The target is an XRE family transcriptional regulator from Paenibacillus mucilaginosus, possibly one domain of it: MVGVKKAVIKKEVLLSEMKRKKVLSMKELASNTGISQSTLSLIMNGKRSPGSKVIGSMIAYFECSFERLFFYDTPLTKVNNK

The starting binder is a nanobody (VHH): EVQLVESGGGVVQPGGSLRLSCAASGSIYSDNFMAWYRQAPGKQRELVALIDSEGGAFSADSVKGRFTISRVNAKDTVYLQMNSLRPEDTALYYCYMFQQDGDTINVYWGQGTLVTVSS

Modelled complex:
């Protein structure tokens, strides 16, 4: 079943993209993307997988690929990631 | 599962217009977004436009004002209206879908449709 995949954020890449856009805090990122600060905190701490709105908002804000910021992590095998 | 089928690519002169279509079929969840990416020879694949299931749309700065993404959810079809085309818009254009049901995530890529803008 192809649907057993979870997106995992690449934290170091996110921080690098934030530096490039001169975004200095998660609060500022939340304001700029429309993602709640609590949701961002849970994602950064590994407590929540990002959903479609989070992923779409980040991809749109940073104008990048899904593969730039995220990879797949599956319970059984890793899917083709960077 | 989902299949994405692009159409509408072709050869066009600078200043011309094209409309790309991407029809999605299969097991489509309501929680999704669709997008167009492009890849020119020797370049990285880049986001062109993105639209969520509620119609919230985004276009990349390089195409803003010239390209407009839209979608018809009843048909699960996304469109890219490309106006004022330039030679630098020449690329293979890919349809993309991200969808989610709870903790289950699926992503799909189309095979691509070629757009050539030549003088």
């Amino acid at each position: 079943m192809v649907g057993v995949k979870k997106a995992v954020i690449k934290k170091e890449v996110l921080l690098s993209e934030m530096k490039r856009k001169k975004v200095l805090s998660m609060k500022e990122l939340a304001s700029n993307t429309g993602i709640s600060q609590s949701t961002l905190s849970l994602i950064m701490n590994g407590k929540r997988s990002p959903g479609s709105k989070v992923i779409g908002s980040m991809i749109a804000y940073f104008e990048c690929s899904f593969e730039r910021l995220f990879f797949y992590d599956t319970p059984l095998t890793k899917v083709n990631n960077k | 599962e989902v299949q994405l089928v692009e159409s509408g690519g072709g050869v066009v002169q600078p200043g011309g217009s094209l409309r790309l279509s991407c029809a999605a079929s299969g097991s489509i969840y309501s929680d999704n977004f669709m997008a167009w990416y492009r890849q020119a020879p020797g370049k990285q694949r880049e986001l062109v436009a993105l639209i969520d299931s509620e119609g919230g749309a985004f276009s990349a700065d390089s195409v803003k004002g010239r390209f407009t993404i839209s979608r018809v959810n009843a048909k699960d079809t996304v469109y890219l209206q490309m106006n004022s085309l330039r030679p630098e818009d020449t690329a293979l254009y890919y349809c993309y879908m991200f969808q989610q049901d709870g903790d289950t995530i699926n992503v799909y890529w189309g095979q691509g449709t070629l757009v050539t803008v030549s003088s």

Residues are numbered sequentially along each chain, not by an antibody scheme. The site centres on a helical face of the target that includes S52, I55, G56, I59 and A60, covered by binder residues F33, L47, L50, F58 and F98. Nearby, the binder's CDR3 loop runs along the target strand from K5 to A7 and reaches target Y72. All structures and changes in binding here are computed, not measured.

The first variant carries D52N in CDR2, where the aspartate has no lasting contact with the target. Computed binding goes up, and the edit is kept. The asparagine finds no steady partner either, and binder I105 loses its contact with target K6, so the contacts do not explain the gain.

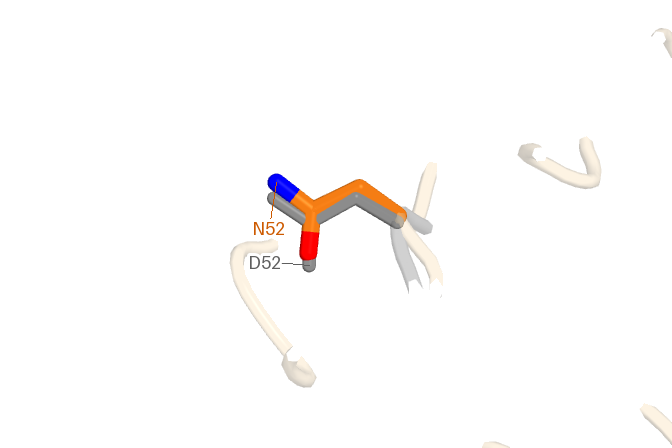
The D52N edit, with the old side chain gray and the new one orange; target residues, blue in close-ups, are too distant to appear. Here and below, any dashes link polar atoms that lie close in one sampled model; the description keeps to bonds found in a majority of the models.

Q100G removes a CDR3 side chain that hydrogen-bonds to the backbone of target S52. The modelled interaction gets much weaker, and the glutamine stays. No reliable bound arrangement emerges. In this version of the loop, the lost bond or glycine's added flexibility may be hard to absorb.

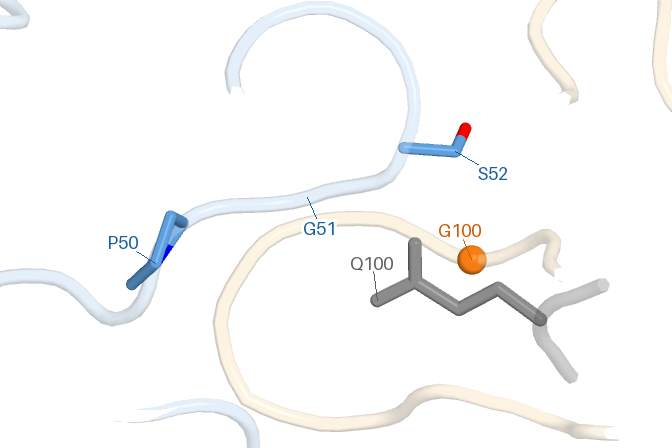
Q100G beside target P50, G51 and S52.

D103E lengthens an acidic CDR3 residue that rests against target K6. Computed binding is essentially unchanged, so the edit is dropped. The glutamate keeps that contact and adds a salt bridge to the lysine, which may only repay the cost of shedding water and ordering a longer side chain.

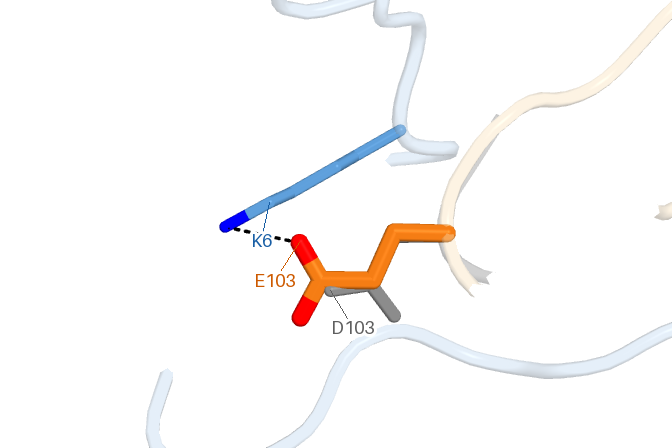
D103E beside target K6.

In CDR1, F33Y adds a hydroxyl to a ring lying against target I55 and G56. This variant underperforms badly in silico and is set aside. It cannot be placed on the target with confidence; plausibly, this close, nonpolar contact leaves neither room nor a partner for a hydroxyl.

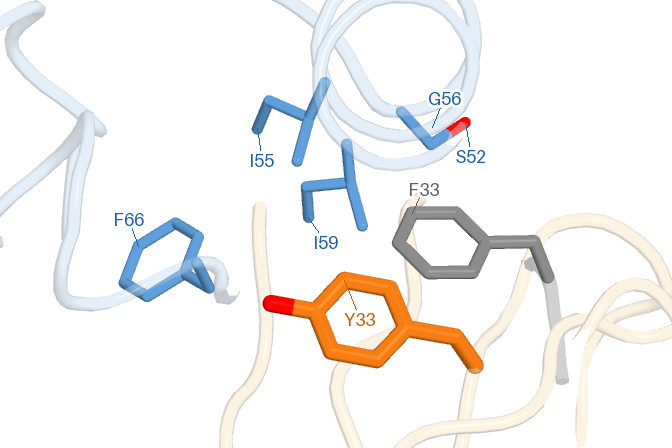
F33Y among target S52, I55, G56, I59 and F66.

The next variant combines D31R, L50V and D103T. Binder D31 hydrogen-bonds to target S52, binder L50 covers target G56 and I59, and binder D103 meets target K6. Computed binding falls sharply, and none of the edits is kept. With no dependable model of the complex, the loss cannot be assigned to any one of them.

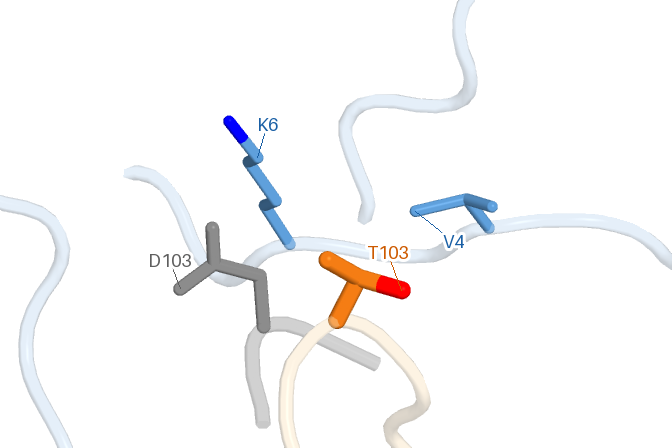
D103T near target V4 and K6, with the variant laid onto the earlier design's pose.

E54D in CDR2 comes together with T104N and I105S in CDR3. Binder E54 only grazes target K53, as binder T104 does target G3, V4 and K5. Binder I105 pairs backbone to backbone with target K5 and leans on target K5, A7, F66 and Y72. The modelled interaction gets stronger, and all three edits carry forward. Binder D54 forms a salt bridge with target K53, while binder N104 remains peripheral. Binder S105 keeps the backbone pairing and trades nonpolar contacts for a side-chain hydrogen bond to the backbone of target K5. Elsewhere, binder V107 gains contact with target F66 and a backbone hydrogen bond to target Y72, while binder Q100 loses its bond to target S52. The new polar contacts may account for the gain, but no edit is isolated.

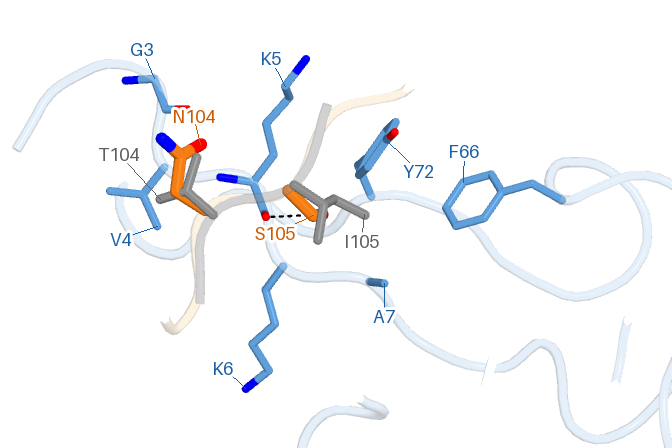
I105S and T104N with target G3 through A7, F66 and Y72.

D54Y replaces the aspartate that pairs with target K53. Computed binding goes down, and the aspartate is retained. The tyrosine has no steady partner, binder F33 loses contact with target I59, and binder D61 loses a backbone hydrogen bond to target E63. Removing the negative charge opposite the lysine is a likely cause.

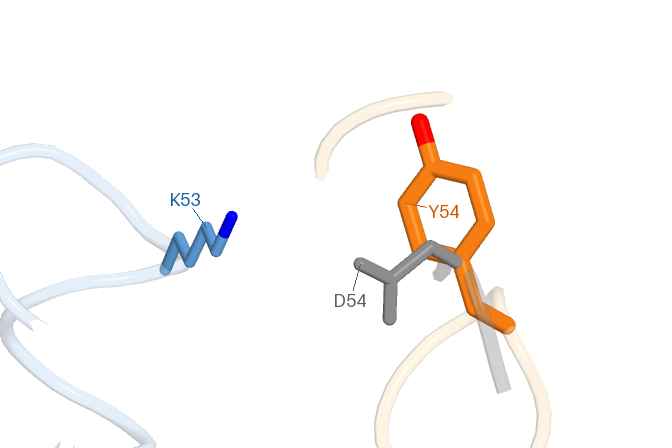
D54Y beside target K53.

D31P, F98P and N104F are tried together. Binder D31 hydrogen-bonds to target S52, binder F98 nestles against target S52, I55 and F66, and binder N104 skims target G3 to K5. The variant falls far behind the best design so far in silico and is discarded. No credible complex is predicted. The prolines may distort their loops, though the three effects cannot be separated.

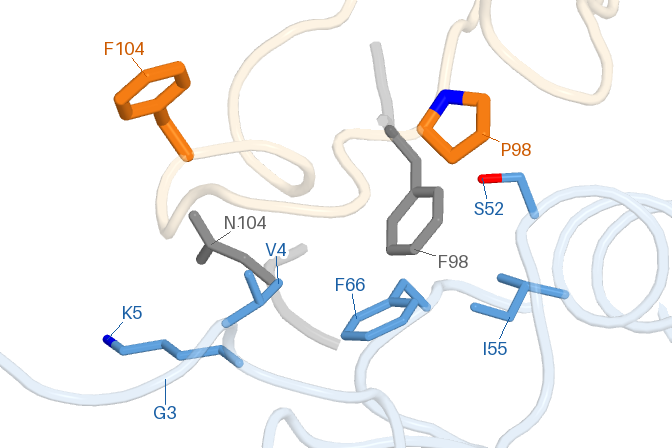
F98P and N104F with target G3, V4, K5, S52, I55 and F66.

S105G changes the serine that holds the backbone of target K5 through both its own backbone and its hydroxyl. The modelled interaction becomes far weaker, so the serine stays. The glycine loses both links and makes a backbone hydrogen bond to target Y72 instead. Binder V107 lets go of target F66 and Y72, and binder F33 of target I59. Since isoleucine also supported the backbone pairing, glycine's flexibility probably matters beyond the missing hydroxyl.

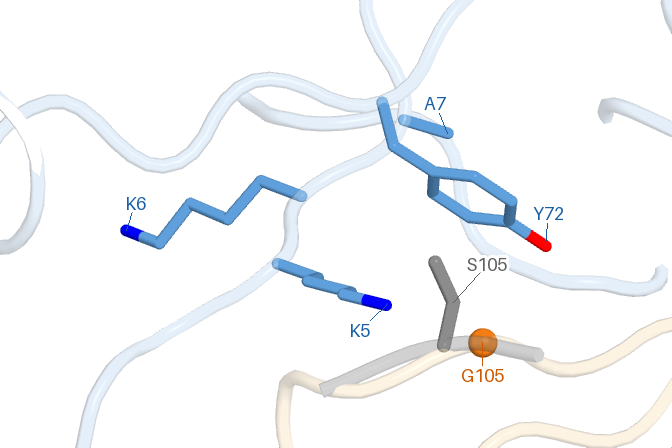
S105G with target K5, K6, A7 and Y72.

F98M exchanges the ring touching target S52, I55 and F66 for a flexible nonpolar chain. Computed binding drops steeply, and the edit is rejected. The binder's placement becomes uncertain, suggesting that this spot needs the ring's flat, rigid shape as well as its hydrophobicity.

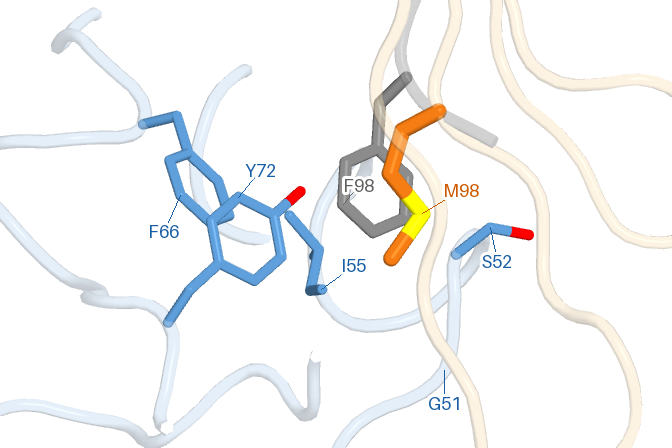
F98M among target G51, S52, I55, F66 and Y72.

F58V shrinks the CDR2 residue lying over target A60. The variant underperforms in silico and is not kept. Valine still reaches that alanine, but probably covers less of the surrounding surface.

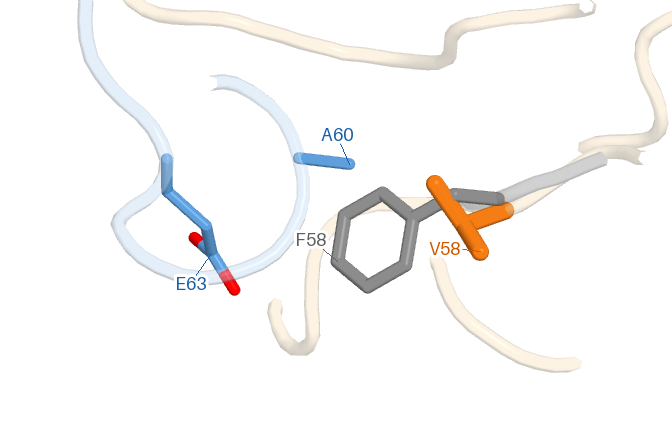
F58V near target A60 and E63.

V107S alters a CDR3 residue that touches target F66 and hydrogen-bonds through its backbone to target Y72. The modelled interaction gets much stronger, making this the best design so far. The serine gives up target F66, keeps the backbone bond, and settles against target Y72 with an added side-chain hydrogen bond. Binder F98 now also reaches target A7 and Y72, and binder Q100 regains its bond to the backbone of target S52. The small polar residue seems to let the whole loop seat more closely.

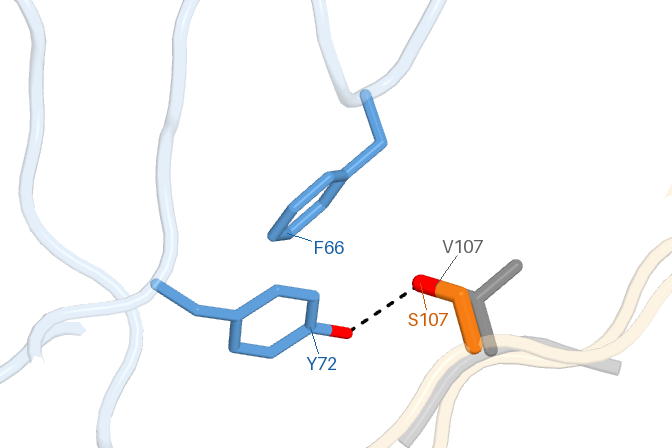
V107S beside target F66 and Y72.

Another variant joins N32Y, F58Y and S105T, whose old residues respectively brush target S52, cover target A60 and hydrogen-bond to the backbone of target K5. Computed binding holds about level, and the edits are left out. Both tyrosines behave like their predecessors, while the threonine keeps the serine's bonds and adds one to the backbone of target A7. Binder N52 gains contacts with target K53, G56 and S57, but binder D103 loses its backbone pairing with target K5. Gains and losses may cancel.

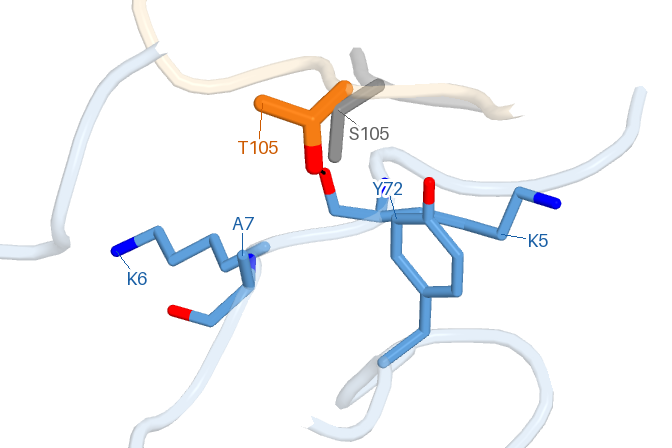
S105T with target K5, K6, A7 and Y72.

Q100G is now tried in the remodelled CDR3, where the glutamine touches target G51 and hydrogen-bonds to the backbone of target S52. This time the variant performs about the same in silico, and it is not adopted. The glycine bonds backbone to backbone with target S52, as binder G102 now does with target A7, and binder D103 bonds to target S49. These links may offset hydrogen bonds lost from binder D31 to target S52 and from binder D103 and S105 to target K5. The cost of an edit evidently depends on the sequence around it.

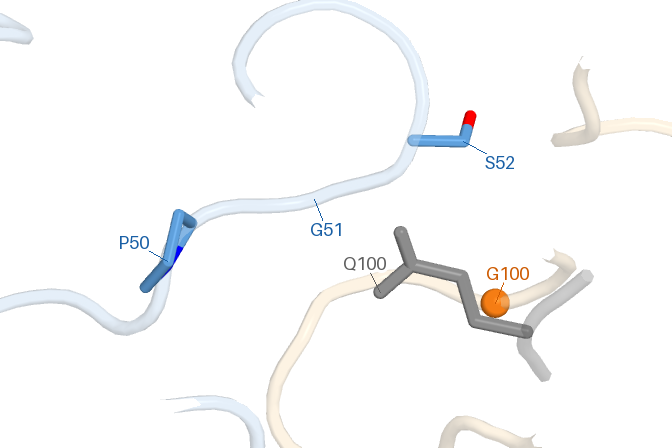
Q100G with target P50, G51 and S52.

D101R reverses the charge of a CDR3 residue with no stable target contact. The modelled interaction is about as strong as before, and the aspartate stays. Arginine also finds no partner, and a new salt bridge between binder D103 and target K6 brings no evident benefit.

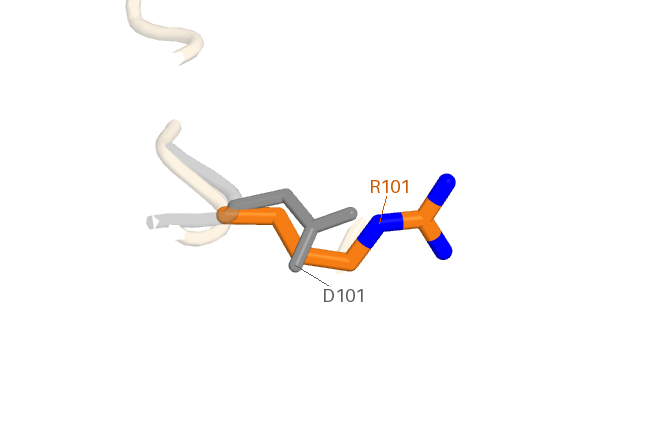
D101R, with no target residue near enough to be drawn.

L50G, F98G and S105H come as a set. Binder L50 covers target G56 and I59, binder F98 contacts target A7, S52, I55, F66 and Y72, and binder S105 bonds to target K5. Computed binding goes far down, and the set is discarded. No trustworthy pose is found. Losing two large nonpolar side chains is a plausible cause, though the histidine may contribute.

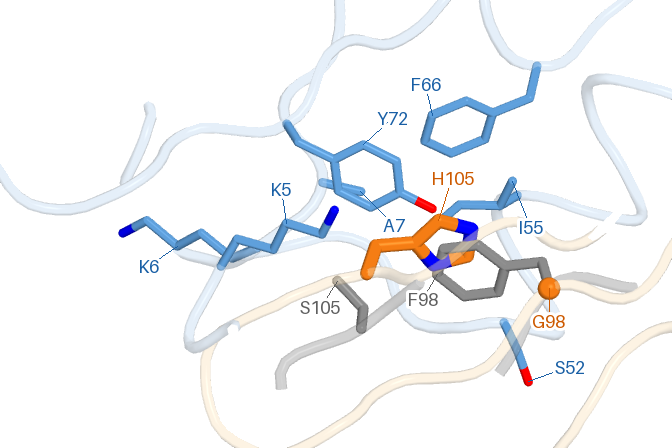
S105H and F98G laid onto the earlier design's pose, with target K5 to A7, S52, I55, F66 and Y72.

The best design overall carries D52N, E54D, T104N, I105S and V107S, and far outperforms the start in silico, with a confidently predicted interface: EVQLVESGGGVVQPGGSLRLSCAASGSIYSDNFMAWYRQAPGKQRELVALINSDGGAFSADSVKGRFTISRVNAKDTVYLQMNSLRPEDTALYYCYMFQQDGDNSNSYWGQGTLVTVSS

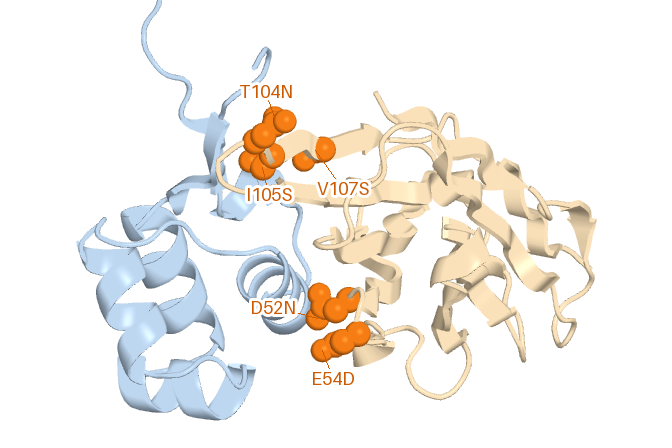
The final complex, with the target pale blue, the binder pale orange and the side chains that differ from the start as orange spheres.

The predictions favor a nonpolar core over the target's helical face: phenylalanine at binder positions 33 and 98, an aromatic ring at 58, and probably leucine at 50, which is only changed alongside other edits. Around that core, they favor an aspartate at binder position 54 facing target K53, and asparagine at binder position 52 for reasons that remain unclear. In CDR3, they favor serine or perhaps threonine at 105 to pair with the backbone of target K5, and serine at 107 to engage target Y72. They argue against a hydroxyl on binder F33, losing the ring at 58 or 98, tyrosine at 54 and glycine at 105. Glycine at binder position 100 is risky, depending on the rest of the sequence, and extra salt bridges to target K6 offer no predicted gain.